# Fitting a minibinder to a RusA-like endonuclease

How do you grip a surface that mixes charged, polar and oily groups? The site on this target, a Holliday junction resolvase RusA-like endonuclease from Staphylococcaceae, combines a helical face rich in arginine, leucine and hydroxyl-bearing side chains with a short stretch of strand and loop. A binder has to cover the nonpolar parts without leaving polar groups buried and unpaired.

Target sequence: MIEFKVEGKAVPQPRPRVYQTASGKSKAVNSRQSRTYKRLVKLTAKSYMNRQQLTIAECPIAVHLTFVFSPPKSYTKKKLKAIESGSLVYQKKPDLDNLAKGILDALNDTVYRDDAQIVELNVKKQYGDTDHVLIAINKLSNGV

Starting minibinder, 63 residues: QDLIYFRIGGETLYPLDRAWARTLSRGERRQLFETLMELFGPKLGISRREKRRYYRRFLRQFQ

Co-folded model of the target and the binder:
């Protein structure tokens, strides 16, 4: 079982924006925020793997990601109670698929060798007390 | 053992494994600090002098 938390508000990785430079060349860029957040995820994962004396997984894996966002300070008591009861769910940007892509790209060559190893992916986003992402990875049996 | 903590003015720390952090080069430690400062540091900016002070304090934890 590989299980750790990355503190901070998760930053999604959307499809890179392509634009034309002054020289006429096409250029693809990810946002600075996306690159910086992925660097934090990779550093946190490296720290965890070393602390647990774990090596990169090369087997099939199941990945579970839970993105937690703290509610805006402007939320009323009514909204906060709705969150606690589950009647108000996190239904805002960022898109869940873009959030997951950022994490999965950051974990390459740190926790697992290649995204192809992922045979099960479970992703959710929710409100909570602090901004973070919970990352859980289970190694699965295979015949080799 | 122990964790390395990122700290700004007594604010919440970001924990990292000390043994792993000690394997980082000077350049990698600088990049780590800049990453943490960008994500968790003051958004209004700080003076170069204040930033150097935080960096020196951060580096002491690697000893």
């Amino acid at each position: 079982m590989i299980e750790f938390k990355v503190e901070g508000k998760a930053v999604p990785q959307p499809r890179p924006r392509v634009y034309q430079t002054a020289s006429g060349k096409s250029k693809a860029v990810n946002s600075r925020q996306s690159r910086t957040y992925k660097r934090l995820v990779k550093l946190t994962a490296k720290s965890y793997m070393n602390r647990q004396q774990l090596t990169i997984a090369e087997c099939p894996i199941a990945v579970h990601l839970t993105f937690v966002f703290s509610p805006p300070k402007s939320y009323t008591k009514k909204k906060l109670k709705a969150i606690e009861s589950g009647s108000l769910v996190y239904q805002k940007k960022p898109d869940l698929d873009n959030l997951a892509k950022g994490i999965l790209d950051a974990l390459n060559d740190t926790v697992y060798r290649d995204d192809a190893q992922i045979v099960e992916l479970n992703v959710k986003k929710q409100y909570g007390d602090t901004d973070h992402v919970l990352i859980a990875i289970n190694k699965l049996s295979n015949g080799v | 053992q122990d964790l390395i903590y990122f700290r700004i003015g007594g604010e919440t720390l970001y924990p990292l494994d000390r043994a792993w952090a000690r394997t980082l080069s000077r350049g990698e430690r600088r990049q780590l600090f800049e990453t943490l400062m960008e994500l968790f540091g003051p958004k209004l900016g700080i003076s170069r002098r204040e930033k150097r002070r935080y960096y020196r304090r951060f580096l002491r934890q690697f000893q």

All structures and outcomes here come from comparing computer predictions of the interface, and none was measured. Each mutant is built on the working design, the best so far, and judged against it.

## 1. What do L3W and D17S do together?

Binder Leu3, in the first strand, becomes a bulky tryptophan, while Asp17, in the second, loses its charge. Their original contacts are unknown because the starting design cannot be placed reliably on the target.

Result: Predicted binding is essentially unchanged, and the placement is still uncertain. Neither mutation is kept.

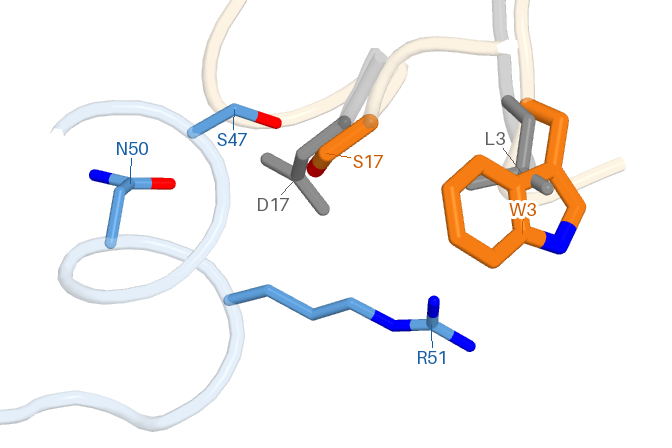
L3W and D17S with target Ser47, Asn50 and Arg51, showing old side chains in gray, new ones in orange and target residues in blue. Dashes in these pictures mark polar contacts in a single prediction; the text counts only contacts that most of the models share.

## 2. How does L3Y fare on its own?

Binder Leu3, with no known partner, now becomes tyrosine, an aromatic ring tipped with a hydroxyl.

Result: The mutation is predicted to be tolerated but is not adopted. The binder still finds no definite position.

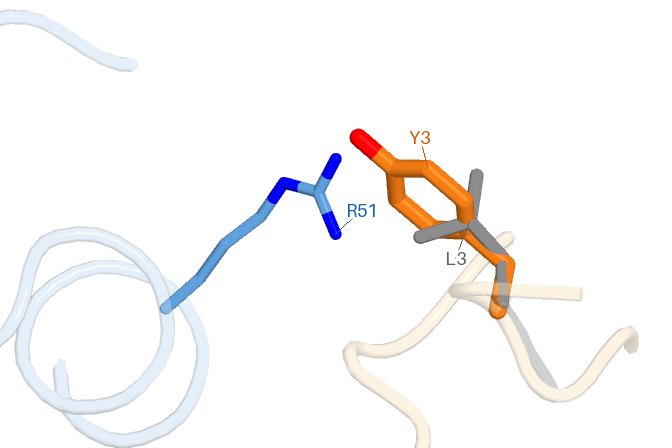
L3Y with target Arg51.

## 3. What happens with L16S?

Binder Leu16, in the second strand, shrinks to a polar serine. It too has no contacts that can be trusted.

Result: The mutant scores about level with the starting design, which stays. How it docks remains unresolved.

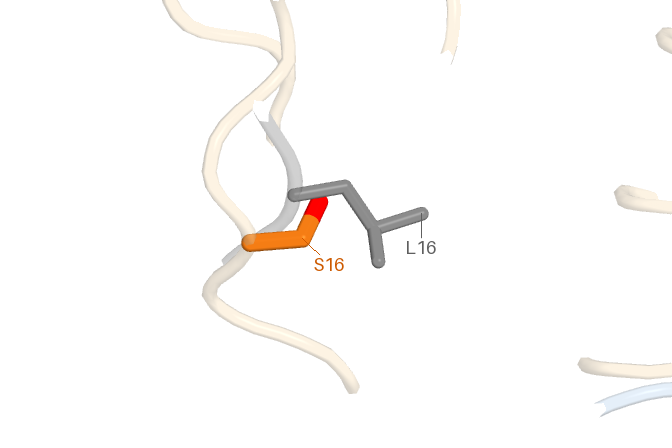
L16S, with the old binder laid onto the new pose and no target residue near enough to draw.

## 4. What comes of pairing T35S with F40Y?

In the binder's second helix, Thr35 loses a methyl group and Phe40 gains a hydroxyl. Neither has an established contact beforehand.

Result: Predicted binding is greatly improved, and this becomes the working design. The binder now has a definite pose. Its Tyr40 rests against target Gly8 and Lys9 and hydrogen-bonds to the Lys9 backbone, while its Ser35 only grazes target Thr36 and Arg39. The new hydroxyl may help locate the binder, but the two mutations arrive together, so neither can claim the credit.

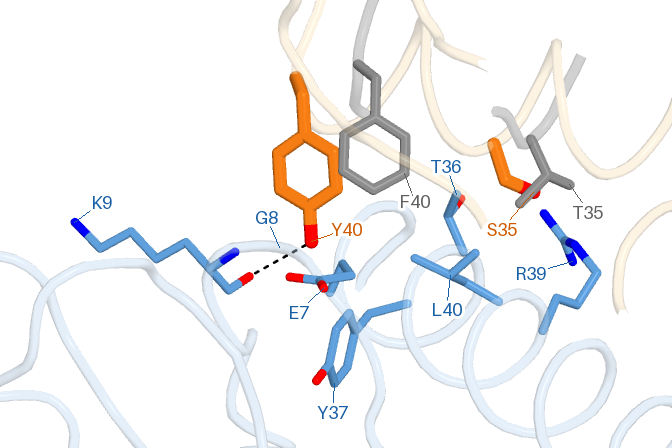
T35S and F40Y with target Glu7, Gly8, Lys9, Thr36, Tyr37, Arg39 and Leu40.

## 5. What does P15R do to the second strand?

Binder Pro15, in faint contact with target Glu7, becomes a positively charged arginine.

Result: The modelled interaction gets stronger, and P15R is carried forward. Arg15 only brushes target Glu7 and Thr130. Binder Glu38 switches a hydrogen bond from target Thr36 to Gln33, while a salt bridge to target Arg51 and a hydrogen bond to target Thr44 disappear. These contacts do not clearly explain the gain.

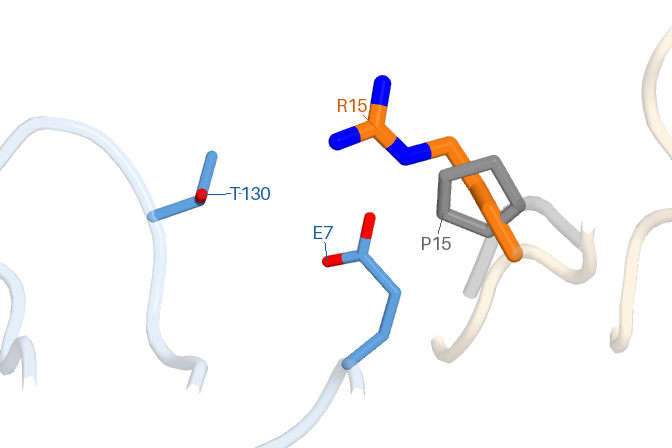
P15R with target Glu7 and Thr130.

## 6. How does the interface respond to L36F?

Binder Leu36, in the second helix, sits against target Leu40. Phenylalanine is also nonpolar, but larger and flatter.

Result: The mutant scores below the working design and is dropped. Phe36 makes no lasting target contact, and binder Tyr14 loses its hydrogen bond to the backbone of target Glu7. The fit between the two leucines probably depends on shape.

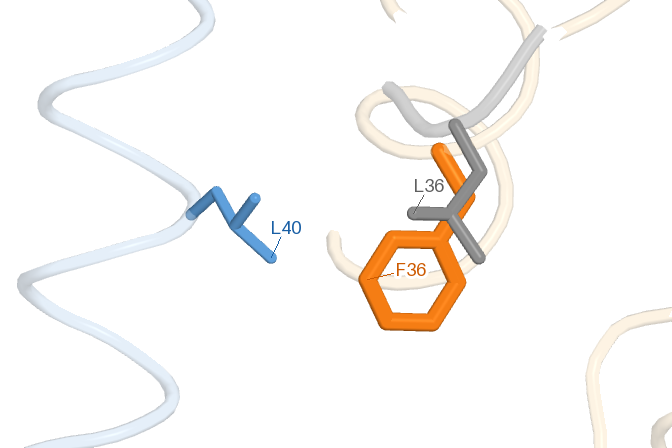
L36F with target Leu40.

## 7. What follows from R15G?

Binder Arg15 lightly touches target Glu7 and Thr130. Glycine removes its side chain entirely.

Result: Predicted binding is reduced, so Arg15 stays. Gly15 still skims target Glu7, but hydrogen bonds to target Glu7, Gln33 and Ser47 are lost elsewhere. Glycine and proline are both poor strand formers, so arginine may help by supporting the strand, or by attracting Glu7 from a distance.

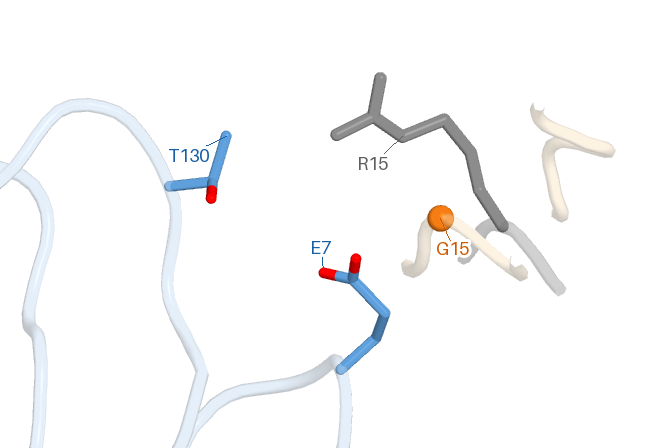
R15G with target Glu7 and Thr130.

## 8. What does L24F change?

Binder Leu24, in the loop between the helices, leans on target Leu43. The mutation puts a ring in its place.

Result: L24F is predicted to be damaging and is set aside. Phe24 reaches target Ser47 as well as Leu43, but binder Glu38 loses a hydrogen bond to target Gln33. The added bulk may nudge the second helix out of position.

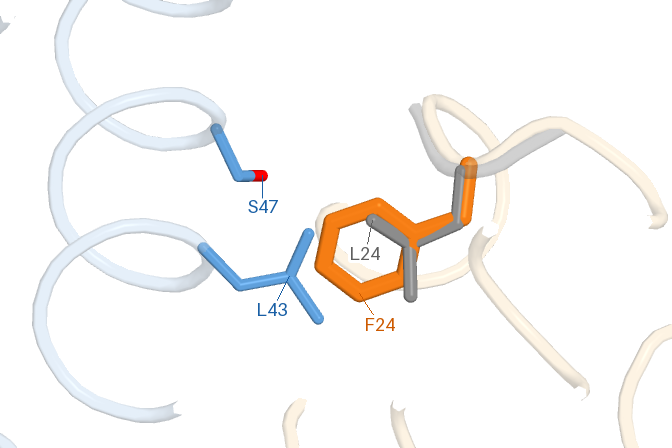
L24F with target Leu43 and Ser47.

## 9. What is the effect of E38S?

Binder Glu38, in the second helix, lies against target Arg32 and Thr36, forms a salt bridge with Arg32 and hydrogen-bonds to Gln33. Serine is shorter and neutral.

Result: The modelled interaction gets weaker, and Glu38 is retained. Ser38 keeps only the hydrogen bond from its backbone to target Gln33, apparently lacking the reach and charge for the rest.

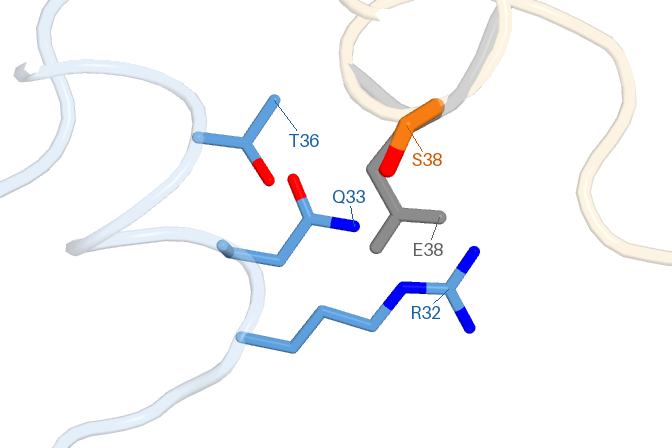
E38S with target Arg32, Gln33 and Thr36.

## 10. How does L36M compare?

Binder Leu36, the partner of target Leu40, becomes a flexible, unbranched methionine.

Result: This mutant scores below the working design, so leucine stays. Met36 holds no consistent target contact, and binder Glu38 loses a hydrogen bond to target Gln33. As with phenylalanine, being nonpolar seems insufficient without leucine's shape.

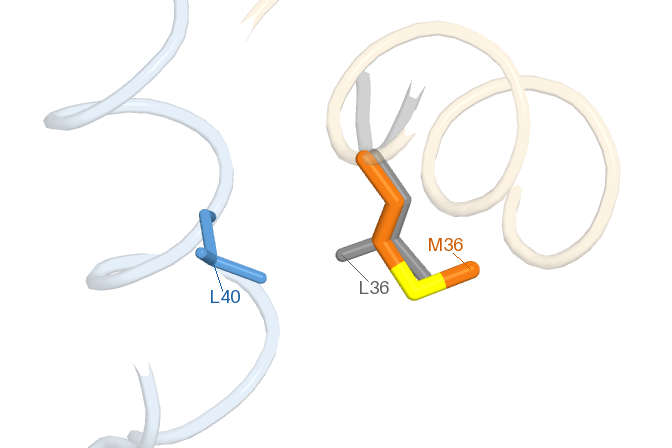
L36M with target Leu40.

## 11. What do T23K and E28N do in combination?

Binder Thr23, in the first helix, hydrogen-bonds to target Ser47 and contacts Arg51. Binder Glu28, in the second, rests on target Leu43. The mutations add a positive charge and remove a negative one.

Result: Predicted binding is sharply reduced, and both are discarded. Neither new residue keeps a steady hold on the target, the binder shifts, and its Tyr14 loses contact with target Glu7 and Gly8. A more positive binder may suit this basic helix poorly, though the two effects cannot be separated.

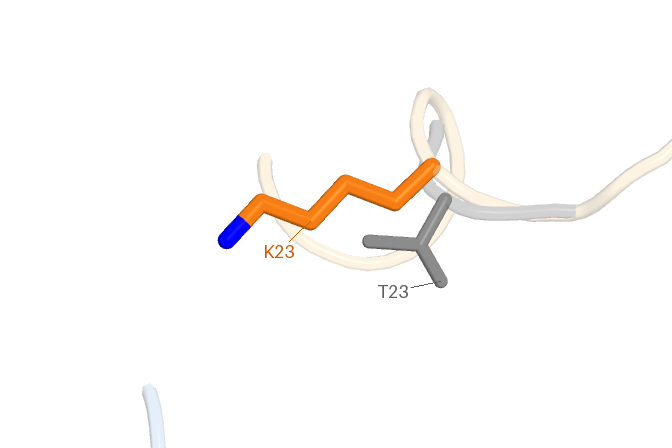
T23K, with the old binder laid onto the new pose and no target residue close enough to show.

## 12. What happens when E38R reverses a charge?

Binder Glu38, which pairs with target Arg32 and also contacts Gln33 and Thr36, becomes arginine.

Result: The reversal is predicted to be severely damaging and is rejected. Arg38 still lies against target Arg32 and Thr36, but now brings two positive charges together. Repulsion would explain why arginine costs more here than neutral serine.

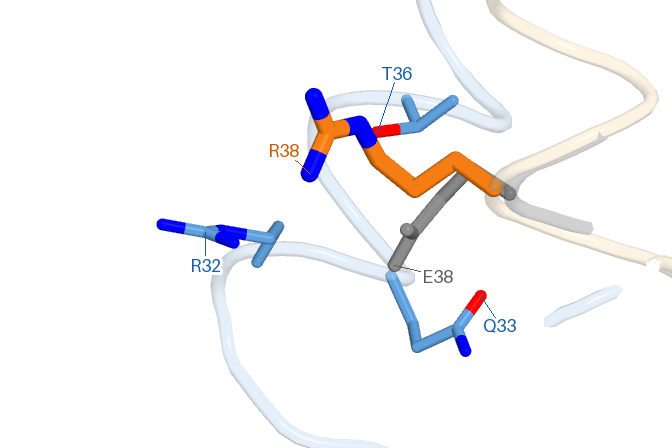
E38R with target Arg32, Gln33 and Thr36.

## 13. How does the second helix take L39E?

Binder Leu39 nestles among target Thr36, Tyr37 and Leu40. Glutamate is similar in size but negatively charged.

Result: The mutant scores far below the working design and is not kept. It can no longer be placed with confidence. A likely cause is the cost of pulling a carboxylate out of water into a largely nonpolar patch.

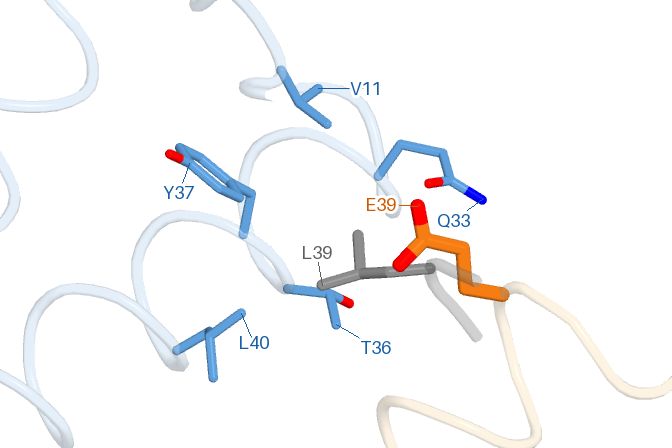
L39E laid onto the earlier design's pose, with target Val11, Gln33, Thr36, Tyr37 and Leu40.

## 14. What does W20A do in the first helix?

Binder Trp20 lies across target Thr44, Ser47 and Arg51, and its backbone hydrogen-bonds to Ser47. Alanine cuts the side chain to a methyl group.

Result: The modelled interaction gets much stronger, making this the working design. Ala20 fits against target Ser47 and Tyr48. Binder Thr23 trades its earlier hydrogen bond for ones to the target's Ser47 backbone and Asn50, and binder Arg15 gains a salt bridge with target Glu7. Although some other contacts go, removing the large ring probably lets the helix seat better.

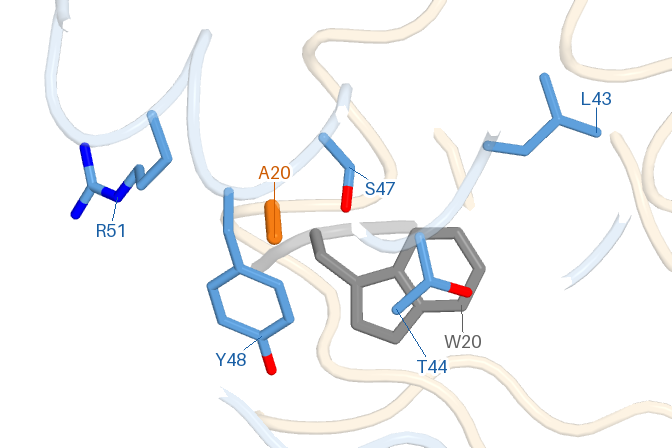
W20A with target Leu43, Thr44, Ser47, Tyr48 and Arg51.

## 15. What does A20E bring?

Binder Ala20, next to target Ser47 and Tyr48, becomes a longer, acidic glutamate.

Result: The mutation is predicted to be tolerated, with no clear gain, so alanine remains. Glu20 keeps both contacts and adds target Arg51, while the salt bridge from binder Arg15 to target Glu7 is lost. These changes may cancel, and a flexible chain may fit where a rigid ring crowds.

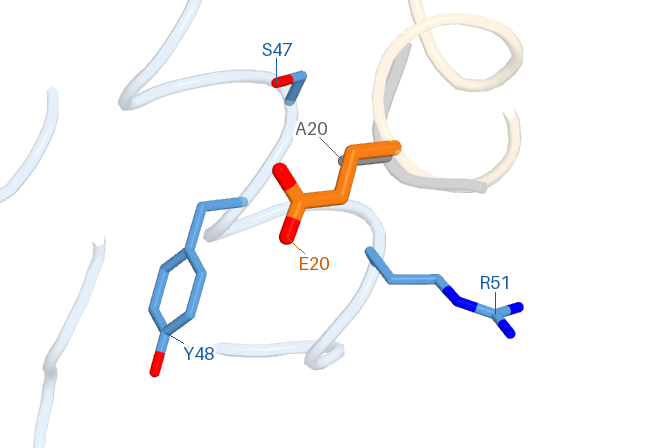
A20E with target Ser47, Tyr48 and Arg51.

## 16. How do A20Y and S35T fare as a pair?

Binder Ala20, against target Ser47 and Tyr48, becomes tyrosine. Binder Ser35, just within reach of target Thr36, Arg39 and Leu40, returns to threonine.

Result: Predicted binding is greatly reduced, and neither mutation is kept. Tyr20 contacts target Tyr48 and Arg51, Thr35 presses on target Thr36 and Leu40, and binder Thr23 loses its hydrogen bond to target Asn50. Crowding by a ring would echo the tryptophan case, but threonine could also be responsible.

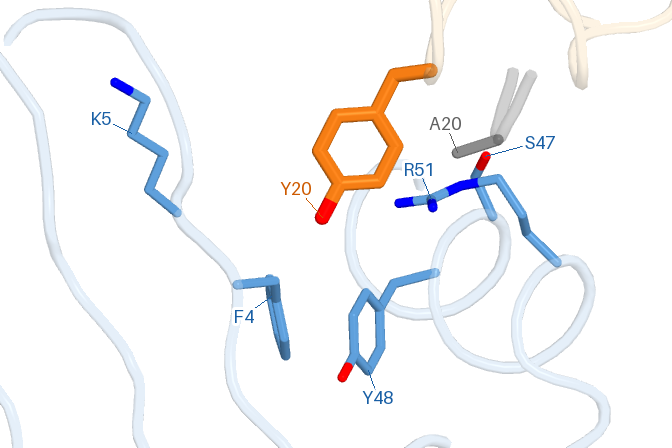
A20Y with target Phe4, Lys5, Ser47, Tyr48 and Arg51.

## 17. What happens when Y14F removes a hydroxyl?

Binder Tyr14, in the second strand, lies against target Glu7 and Leu40 and hydrogen-bonds to the Glu7 backbone.

Result: Predicted binding is about unchanged, and Tyr14 stays. Phe14 keeps the packing without the hydrogen bond, while binder Asp17 gains a salt bridge with target Arg51. Either the ring does most of the work or the new bridge compensates.

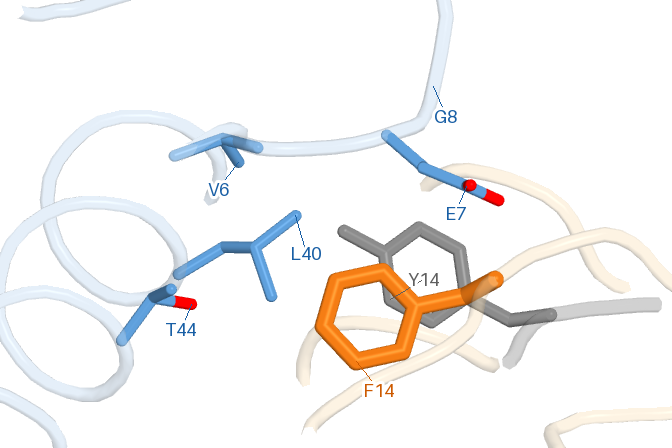
Y14F with target Val6, Glu7, Gly8, Leu40 and Thr44.

## What this target wants from a binder

The best design is mutant 14, carrying P15R, W20A, T35S and F40Y. It scores far above the start, and its interface is predicted with confidence.

Final sequence: QDLIYFRIGGETLYRLDRAAARTLSRGERRQLFESLMELYGPKLGISRREKRRYYRRFLRQFQ

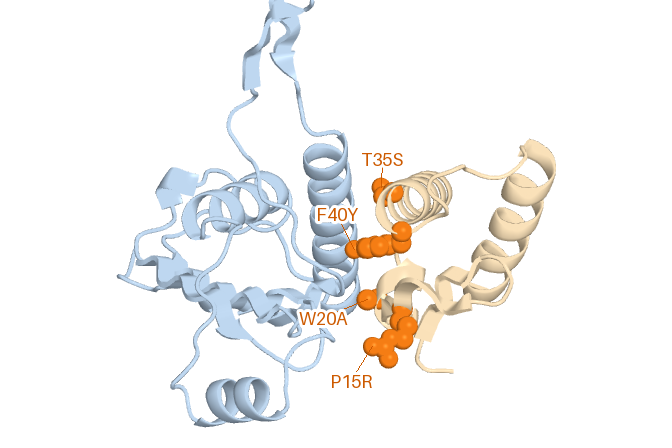
The final complex, with the target pale blue, the binder pale orange and side chains that differ from the start as orange spheres.

The predictions favor a closely fitted nonpolar center, with binder Leu36 on target Leu40 and binder Leu39 among target Thr36, Tyr37 and Leu40. Beside it, the binder's second strand meets target Glu7 with arginine at 15 and an aromatic ring at 14, either tyrosine or phenylalanine. Binder Tyr40, on target Gly8, and Ser35 are favored as a pair.

Along the target's helical face, the predictions favor an acid at binder position 38, near target Arg32, although the final model shows packing there without the earlier salt bridge. Binder position 20 suits small alanine or flexible glutamate. Binder Thr23 hydrogen-bonds to target Ser47 and Asn50, and binder Glu28 pairs with target Lys46. Both look worth keeping, though they are only tested together.

The models argue against a bulky ring at binder position 20 or 24, phenylalanine or methionine at 36, and proline or glycine at 15. Among single mutations, the heaviest predicted penalties come from misplaced charge: arginine at 38, facing another arginine, and glutamate at 39, in the nonpolar center.